The target was the hydrogenase maturation protease from Hadesarchaea archaeon.

Target sequence: MNKSKLVIGMGNTLLKDEGVGVRCVEYLRSSGLNEGIKLVDGATLGFDLLEEMKGFEKVVIVDAVDMGKEPGYIAGFDAEQILSLSSGKKFSLHEIGLVDVIQVGKRIGYNFSNVRIVGIQPSEVSLGDSLSETVTKKLPALAERVLKEINNQKGE

Starting minibinder sequence: MKKPKKKMKTFFRAIYKIMERILENGFDADEAEDDIELIEDLLDRFGKQLTDPEMKKAFEKQKKPVEEVIEIIRKKIKKNKKSGKGKKSKKKK

The predicted pose of the binder on its target:
């Protein structure tokens, strides 16, 4: 049976808190809180993200997002808000990431109206295969926010 | 399996879709210019993240046709601007 709800965890598990999206998906799976939801480890998807999302009624992407807030801060965004957040900013990041995929997707006509992004402010972004203590403690809250977004009623 | 080679294939597929959009729909010089800037930024950043020499070589080989298409689009932009500002904007009459 095909599922209509998709949660994708993005990020790089080798860079501590940049792996939080993937770790959140692992948390949801191990906790059994994913009934009716397809969970995807999106760490290596890149632009394949656009294909992965096709056919779902609701998509939540989980990722580390630099919001300029305190570490562990959690917020939800639509695609336009993510683009606006990074517009005009000078980042030292050179890697192609979620923002680039959304930008390209919109240019080629992808409709993101069913896509929400749940972001958490990272504490540590350095070589390491485990989350910082701060972000680890926030995993339950992050998962709860993801579940709220993916189960959020478009119709009540 | 999501290997670096698949990531590169998907990347260029997205680039080609942007270029197809520029060339197949009614040509808009301003949008084309914005799209070229995006494509060039993505090419630069994708290339810089590669560390494996064989992947770098493959990237440069695939980048070359893209750069040729960009040049064609730039010539259309230049030609469009020389003929009076003209994309059919309805400035006024």

Every structure described here, and every gain, loss or neutral effect, was a computational estimate rather than a measurement.

## Mutant 1: position 49

Applied to the starting binder, our first template, lysine in place of Gln49 was predicted to be detrimental to binding. The glutamine, on helix 2, had only grazed the target's Glu95 and Ile96. Lysine might seem a natural partner for a glutamate, yet the mutant could not be placed reliably on the target. Such faint contacts did not explain the loss, and Gln49 stayed.

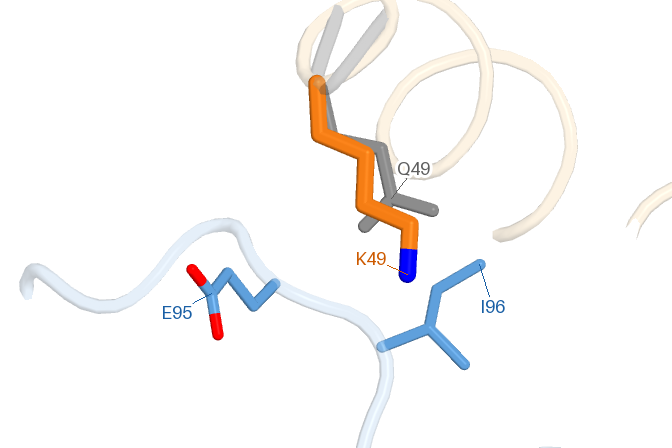
Lysine (orange) in place of binder Gln49 (gray), overlaid on the template's pose, with target Glu95 and Ile96 (blue). Here and below, any dashes link polar atoms that lie close in one sampled model; a bond that most other predictions lack is treated as absent in the text.

## Mutant 2: position 2

Asparagine in place of Lys2 was expected to leave affinity essentially intact. The lysine, at the start of helix 1, had rested against the target's Thr44, whereas asparagine found no lasting partner. That contact seemed dispensable, and the template was unchanged.

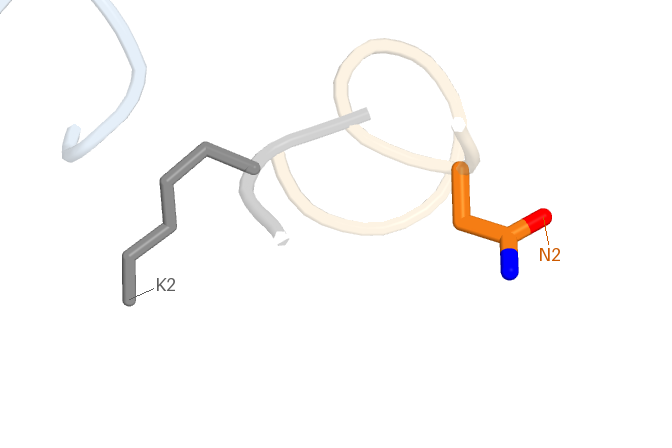
Asparagine in place of binder Lys2, with the template overlaid on the new pose and no target residue near enough to draw.

## Mutant 3: positions 10 and 42

Now, with lysine in place of Thr10 and serine in place of Leu42, predicted binding got much worse. Thr10, on helix 1, had lain against the target's Phe47 and Asp48, and Leu42, on helix 2, against its Asp100. No dependable complex emerged, and this mutant alone could not tell us which replacement was responsible. Neither was kept.

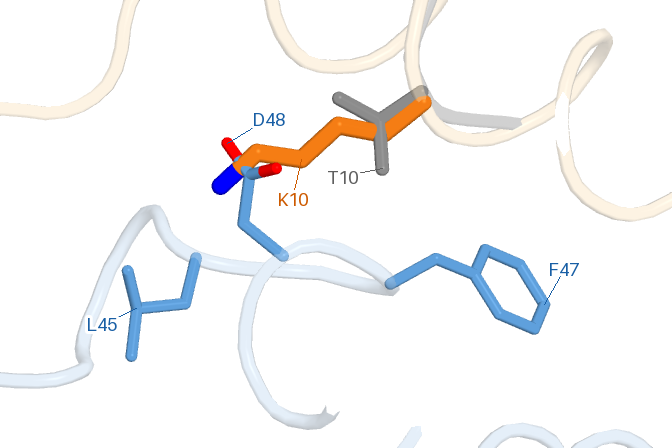
Lysine in place of binder Thr10, overlaid on the template's pose, with target Leu45, Phe47 and Asp48.

## Mutant 4: position 42

On its own, serine in place of Leu42 was predicted to be highly detrimental, again leaving the binder's placement uncertain. A small polar side chain probably could not fill the space leucine had occupied beside the target's Asp100. This replacement was thus enough for a large loss, leaving the effect of lysine at position 10 unknown. Leu42 stayed.

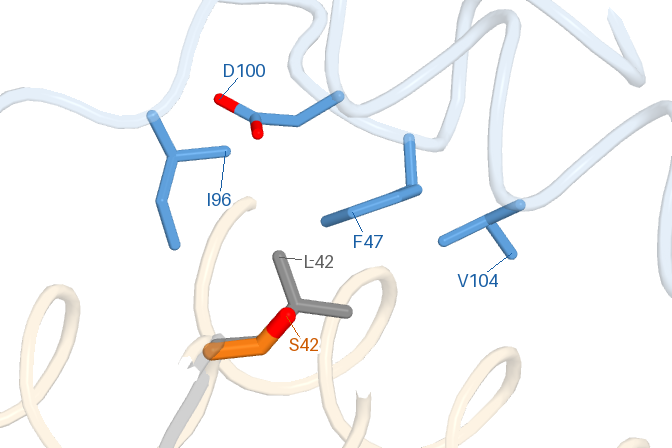
Serine in place of binder Leu42, overlaid on the template's pose, with target Phe47, Ile96, Asp100 and Val104.

## Mutant 5: position 14

Leucine in place of Ala14 was expected to raise affinity greatly. From helix 1, alanine had reached only the target's Phe47, while leucine also reached Leu50 and Val104. The larger side chain apparently filled a hydrophobic patch that a methyl group had left mostly uncovered.

Elsewhere, the binder's Lys7 gained hydrogen bonds to the target backbone at Thr44 and Leu45, its Leu42 met target Phe47, and its Phe11 lost touch with target Ile96. This mutant became the template.

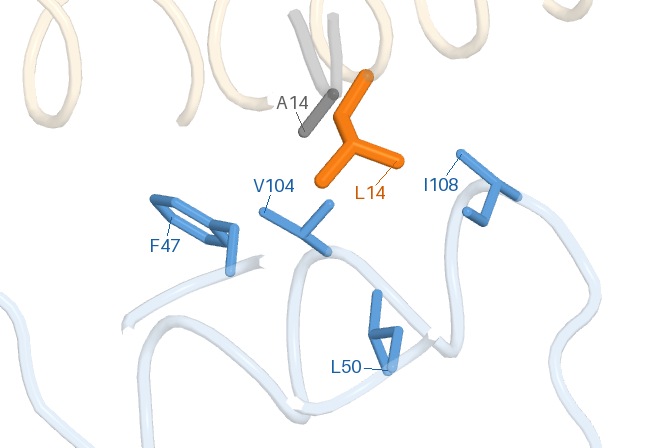
Leucine in place of binder Ala14, with target Phe47, Leu50, Val104 and Ile108.

## Mutant 6: position 14

When it came to aspartate in place of Leu14, modelled binding got much worse. Leucine's fit against the target's Phe47, Leu50 and Val104 gave way to an unreliable complex. Burying a carboxylate strips away its water, and this nonpolar patch presumably offered nothing in return. The template kept Leu14.

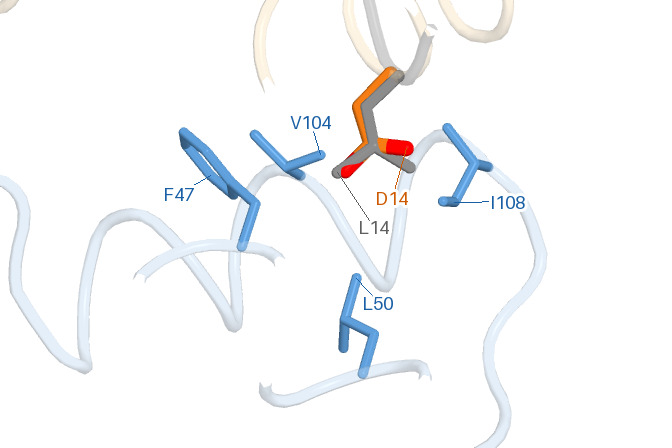
Aspartate in place of binder Leu14, with target Phe47, Leu50, Val104 and Ile108.

## Mutant 7: position 48

Applied to the template, arginine in place of Lys48 was predicted to be neutral. Both positive side chains merely brushed the target's His94 from helix 2, which suggested a peripheral position. The binder's Arg45 picked up contact with target Lys90, and its Lys7 stopped resting against target Thr44. The replacement was not carried forward.

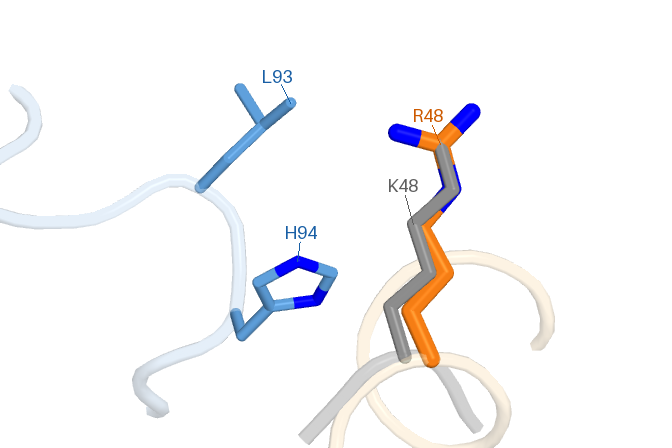
Arginine in place of binder Lys48, with target Leu93 and His94.

## Mutant 8: position 18

Proline in place of Ile18 was expected to lower affinity sharply. The isoleucine had nestled against the target's Val104 and Arg107, and the mutant had no convincing bound arrangement. Proline lacks the backbone amide hydrogen that a helix relies on, so it may have distorted helix 1 as well as removing hydrophobic contact. Ile18 stayed.

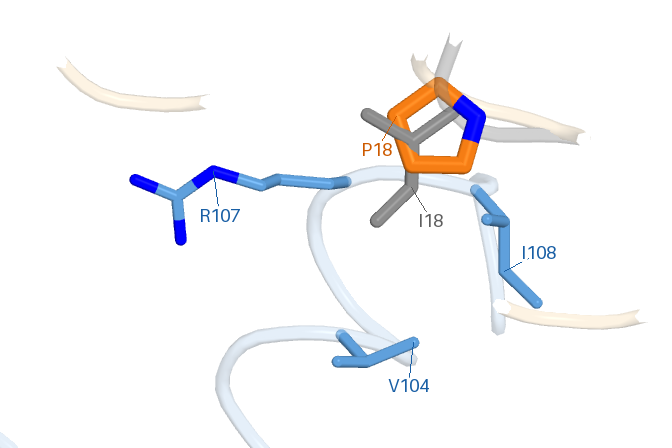
Proline in place of binder Ile18, with target Val104, Arg107 and Ile108.

## Mutant 9: position 45

Now, with lysine in place of Arg45, computed binding stayed about where it was. From helix 2, arginine had touched the target's Leu93 and Ile96, hydrogen-bonded to its Glu95 backbone and formed a salt bridge with its Asp100. Lysine lay along target His94, Glu95 and Ile96 and preserved the salt bridge, which probably mattered more than the hydrogen bond.

Meanwhile, binder Lys7 gained a salt bridge to target Asp48, binder Thr10 lost its packing against target Phe47 and Asp48, and binder Leu14 parted from target Leu50. The template kept arginine.

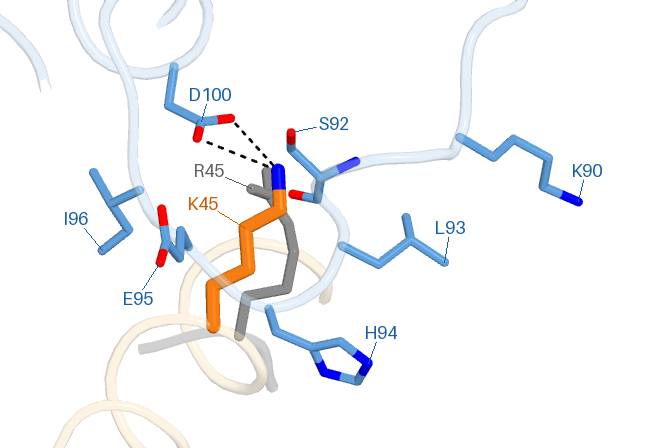
Lysine in place of binder Arg45, with target residues including Leu93, His94, Glu95, Ile96 and Asp100.

## Mutant 10: positions 35 and 46

Together, proline in place of Asp35 and isoleucine in place of Phe46 were predicted to be detrimental to binding. Proline still touched the target's Arg107 but lost aspartate's salt bridge to it. Isoleucine settled against target Ile96, which phenylalanine had only skimmed, and binder Leu38 traded target Arg107 for Val104. Proline may have strained helix 2, which held both replacements, but their effects could not be separated. Neither was kept.

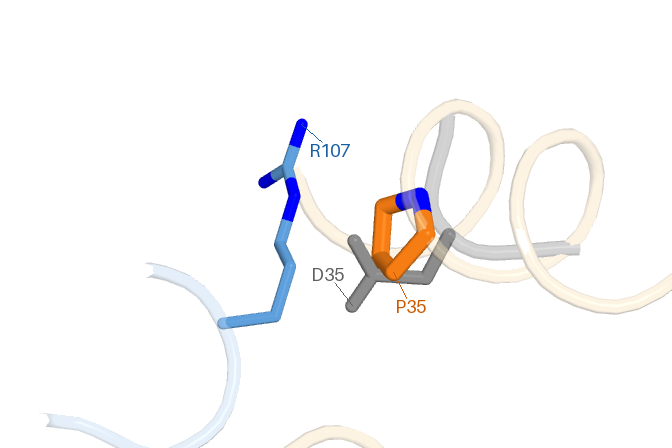
Proline in place of binder Asp35, with target Arg107.

## Mutant 11: position 42

Aspartate in place of Leu42 was expected to lower affinity severely. Leucine had been sitting against the target's Phe47 and Asp100, and without it no trustworthy complex formed. Repulsion from Asp100 may have contributed, but uncharged serine had also fared badly, so lost nonpolar bulk was the likelier common cause. Leu42 stayed.

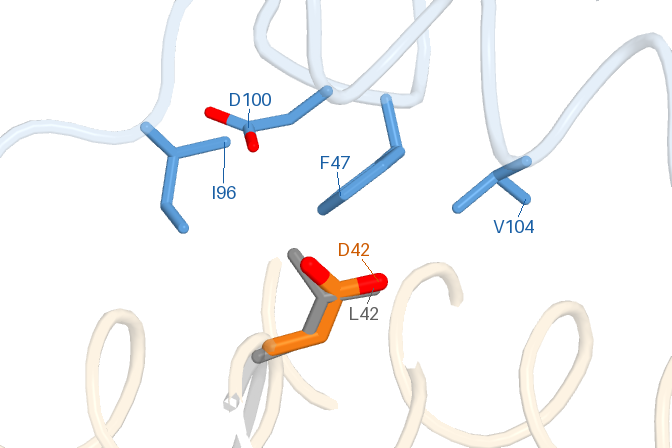
Aspartate in place of binder Leu42, overlaid on the template's pose, with target Phe47, Ile96, Asp100 and Val104.

## Mutant 12: position 35

When it came to asparagine in place of Asp35, predicted binding got better. The salt bridge to the target's Arg107 became a hydrogen bond with close packing against the same residue. Why would giving up a charge pair help? Perhaps a neutral amide of similar size cost less to take out of water while still satisfying the arginine. This mutant became the template.

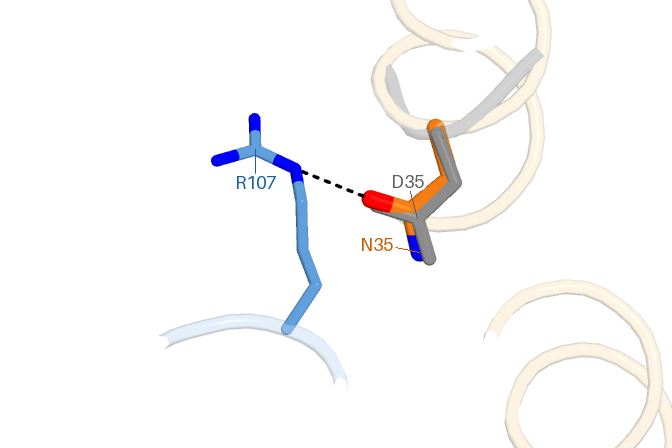
Asparagine in place of binder Asp35, with target Arg107.

## Mutant 13: position 45

Applied to this template, isoleucine in place of Arg45 was predicted to be highly detrimental. Although close to the target's like-charged Lys90, arginine had contacted its His94 and Ile96, bonded to its Glu95 backbone and paired with its Asp100. Isoleucine's side chain could make neither polar interaction, and the binding mode became uncertain. Since lysine had been tolerated, a long, positive side chain seemed to be what counted. Arg45 stayed.

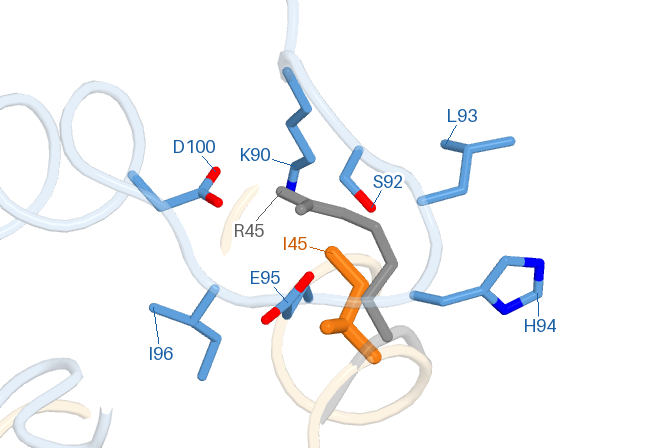
Isoleucine in place of binder Arg45, with target residues including Lys90, His94, Glu95, Ile96 and Asp100.

## Mutant 14: positions 21 and 66

Lysine in place of Arg21, together with alanine in place of Val66, was expected to raise affinity. On helix 1, lysine retained contact with the target's Ile108 but lost arginine's hydrogen bond to the Arg107 backbone. Position 66, on helix 3, made no consistent target contact before or after, and binder Leu14 slipped away from target Leu50. These contacts did not explain the gain, and neither replacement could be credited alone. Both entered the template.

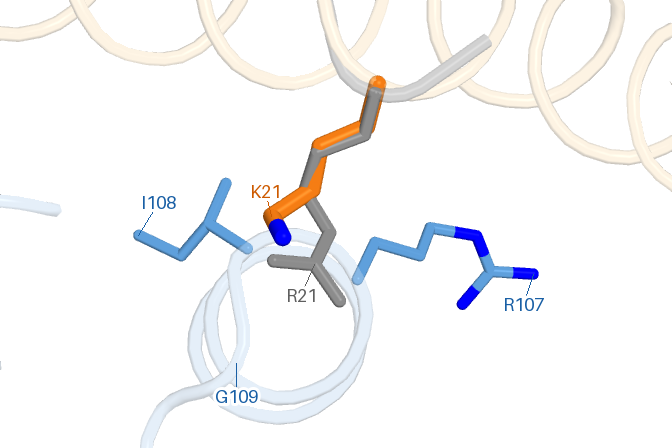
Lysine in place of binder Arg21, with target Arg107, Ile108 and Gly109.

## Mutant 15: position 38

Now, with arginine in place of Leu38, modelled binding got much worse. The leucine, on helix 2, had leaned on the target's Gln103 and Arg107, and the mutant could not be positioned with any certainty. A longer, positive side chain plausibly crowded this spot and repelled Arg107. Leu38 stayed.

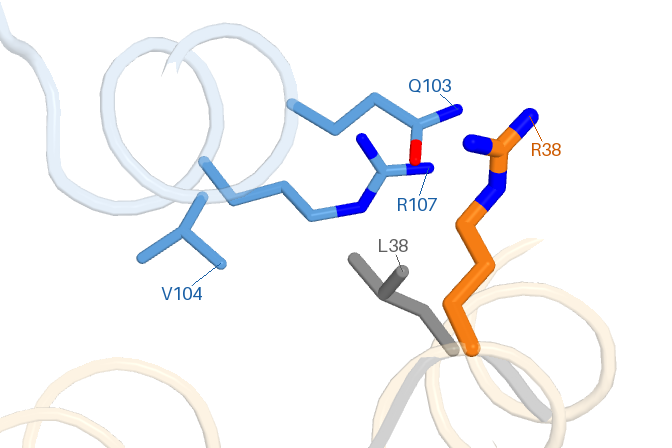
Arginine in place of binder Leu38, overlaid on the template's pose, with target Gln103, Val104 and Arg107.

## Mutant 16: position 35

Tyrosine in place of Asn35 was predicted to be strongly detrimental to binding. Tyrosine still lay against the target's Arg107, but without asparagine's hydrogen bond. Binder Asp34 gained a salt bridge to that arginine, binder Ile18 lost contact with it, and binder Lys7 lost its bond to the target's Leu45 backbone. The bulky ring may have disturbed the wider fit, and the template kept Asn35.

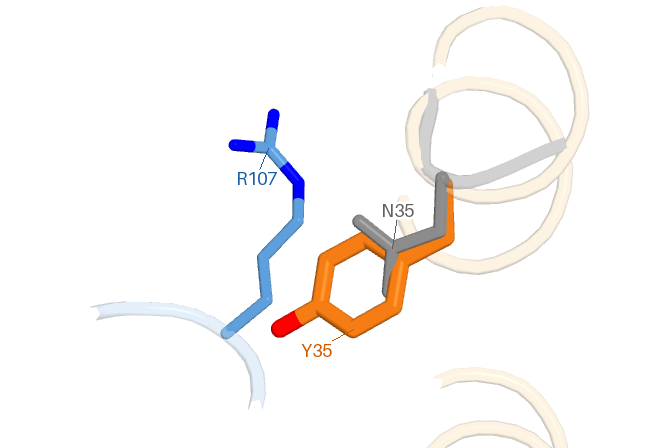
Tyrosine in place of binder Asn35, with target Arg107.

## The resulting design

The best design was mutant 14, predicted to bind far better than the start, with a confidently modelled interface. It carried leucine in place of Ala14, lysine in place of Arg21, asparagine in place of Asp35 and alanine in place of Val66.

Final sequence: MKKPKKKMKTFFRLIYKIMEKILENGFDADEAEDNIELIEDLLDRFGKQLTDPEMKKAFEKQKKPAEEVIEIIRKKIKKNKKSGKGKKSKKKK

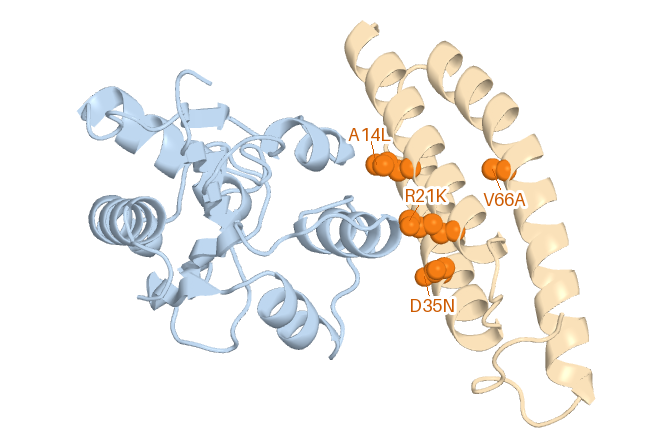
The whole final complex, with the target pale blue, the binder pale orange and side chains that differ from the start as orange spheres.

So what did this target want? The predictions favored two binder helices presenting sizeable nonpolar side chains: Leu14 against target Phe47 and Val104, Ile18 against target Val104 and Arg107, Leu38 against target Gln103 and Arg107, and Leu42 against target Phe47 and Asp100. Around these, they favored a compact, neutral hydrogen-bonding residue at binder position 35 for target Arg107, and arginine or lysine at position 45 for target Asp100. The binder's Lys7, Thr10, Phe11, Lys17, Lys21 and Phe46 added contacts, though none was tested alone.

The predictions argued against aspartate at binder positions 14 and 42, serine at 42, arginine at 38, proline at 18, a bulky ring at 35, a nonpolar residue at 45 and, for unclear reasons, lysine at 49.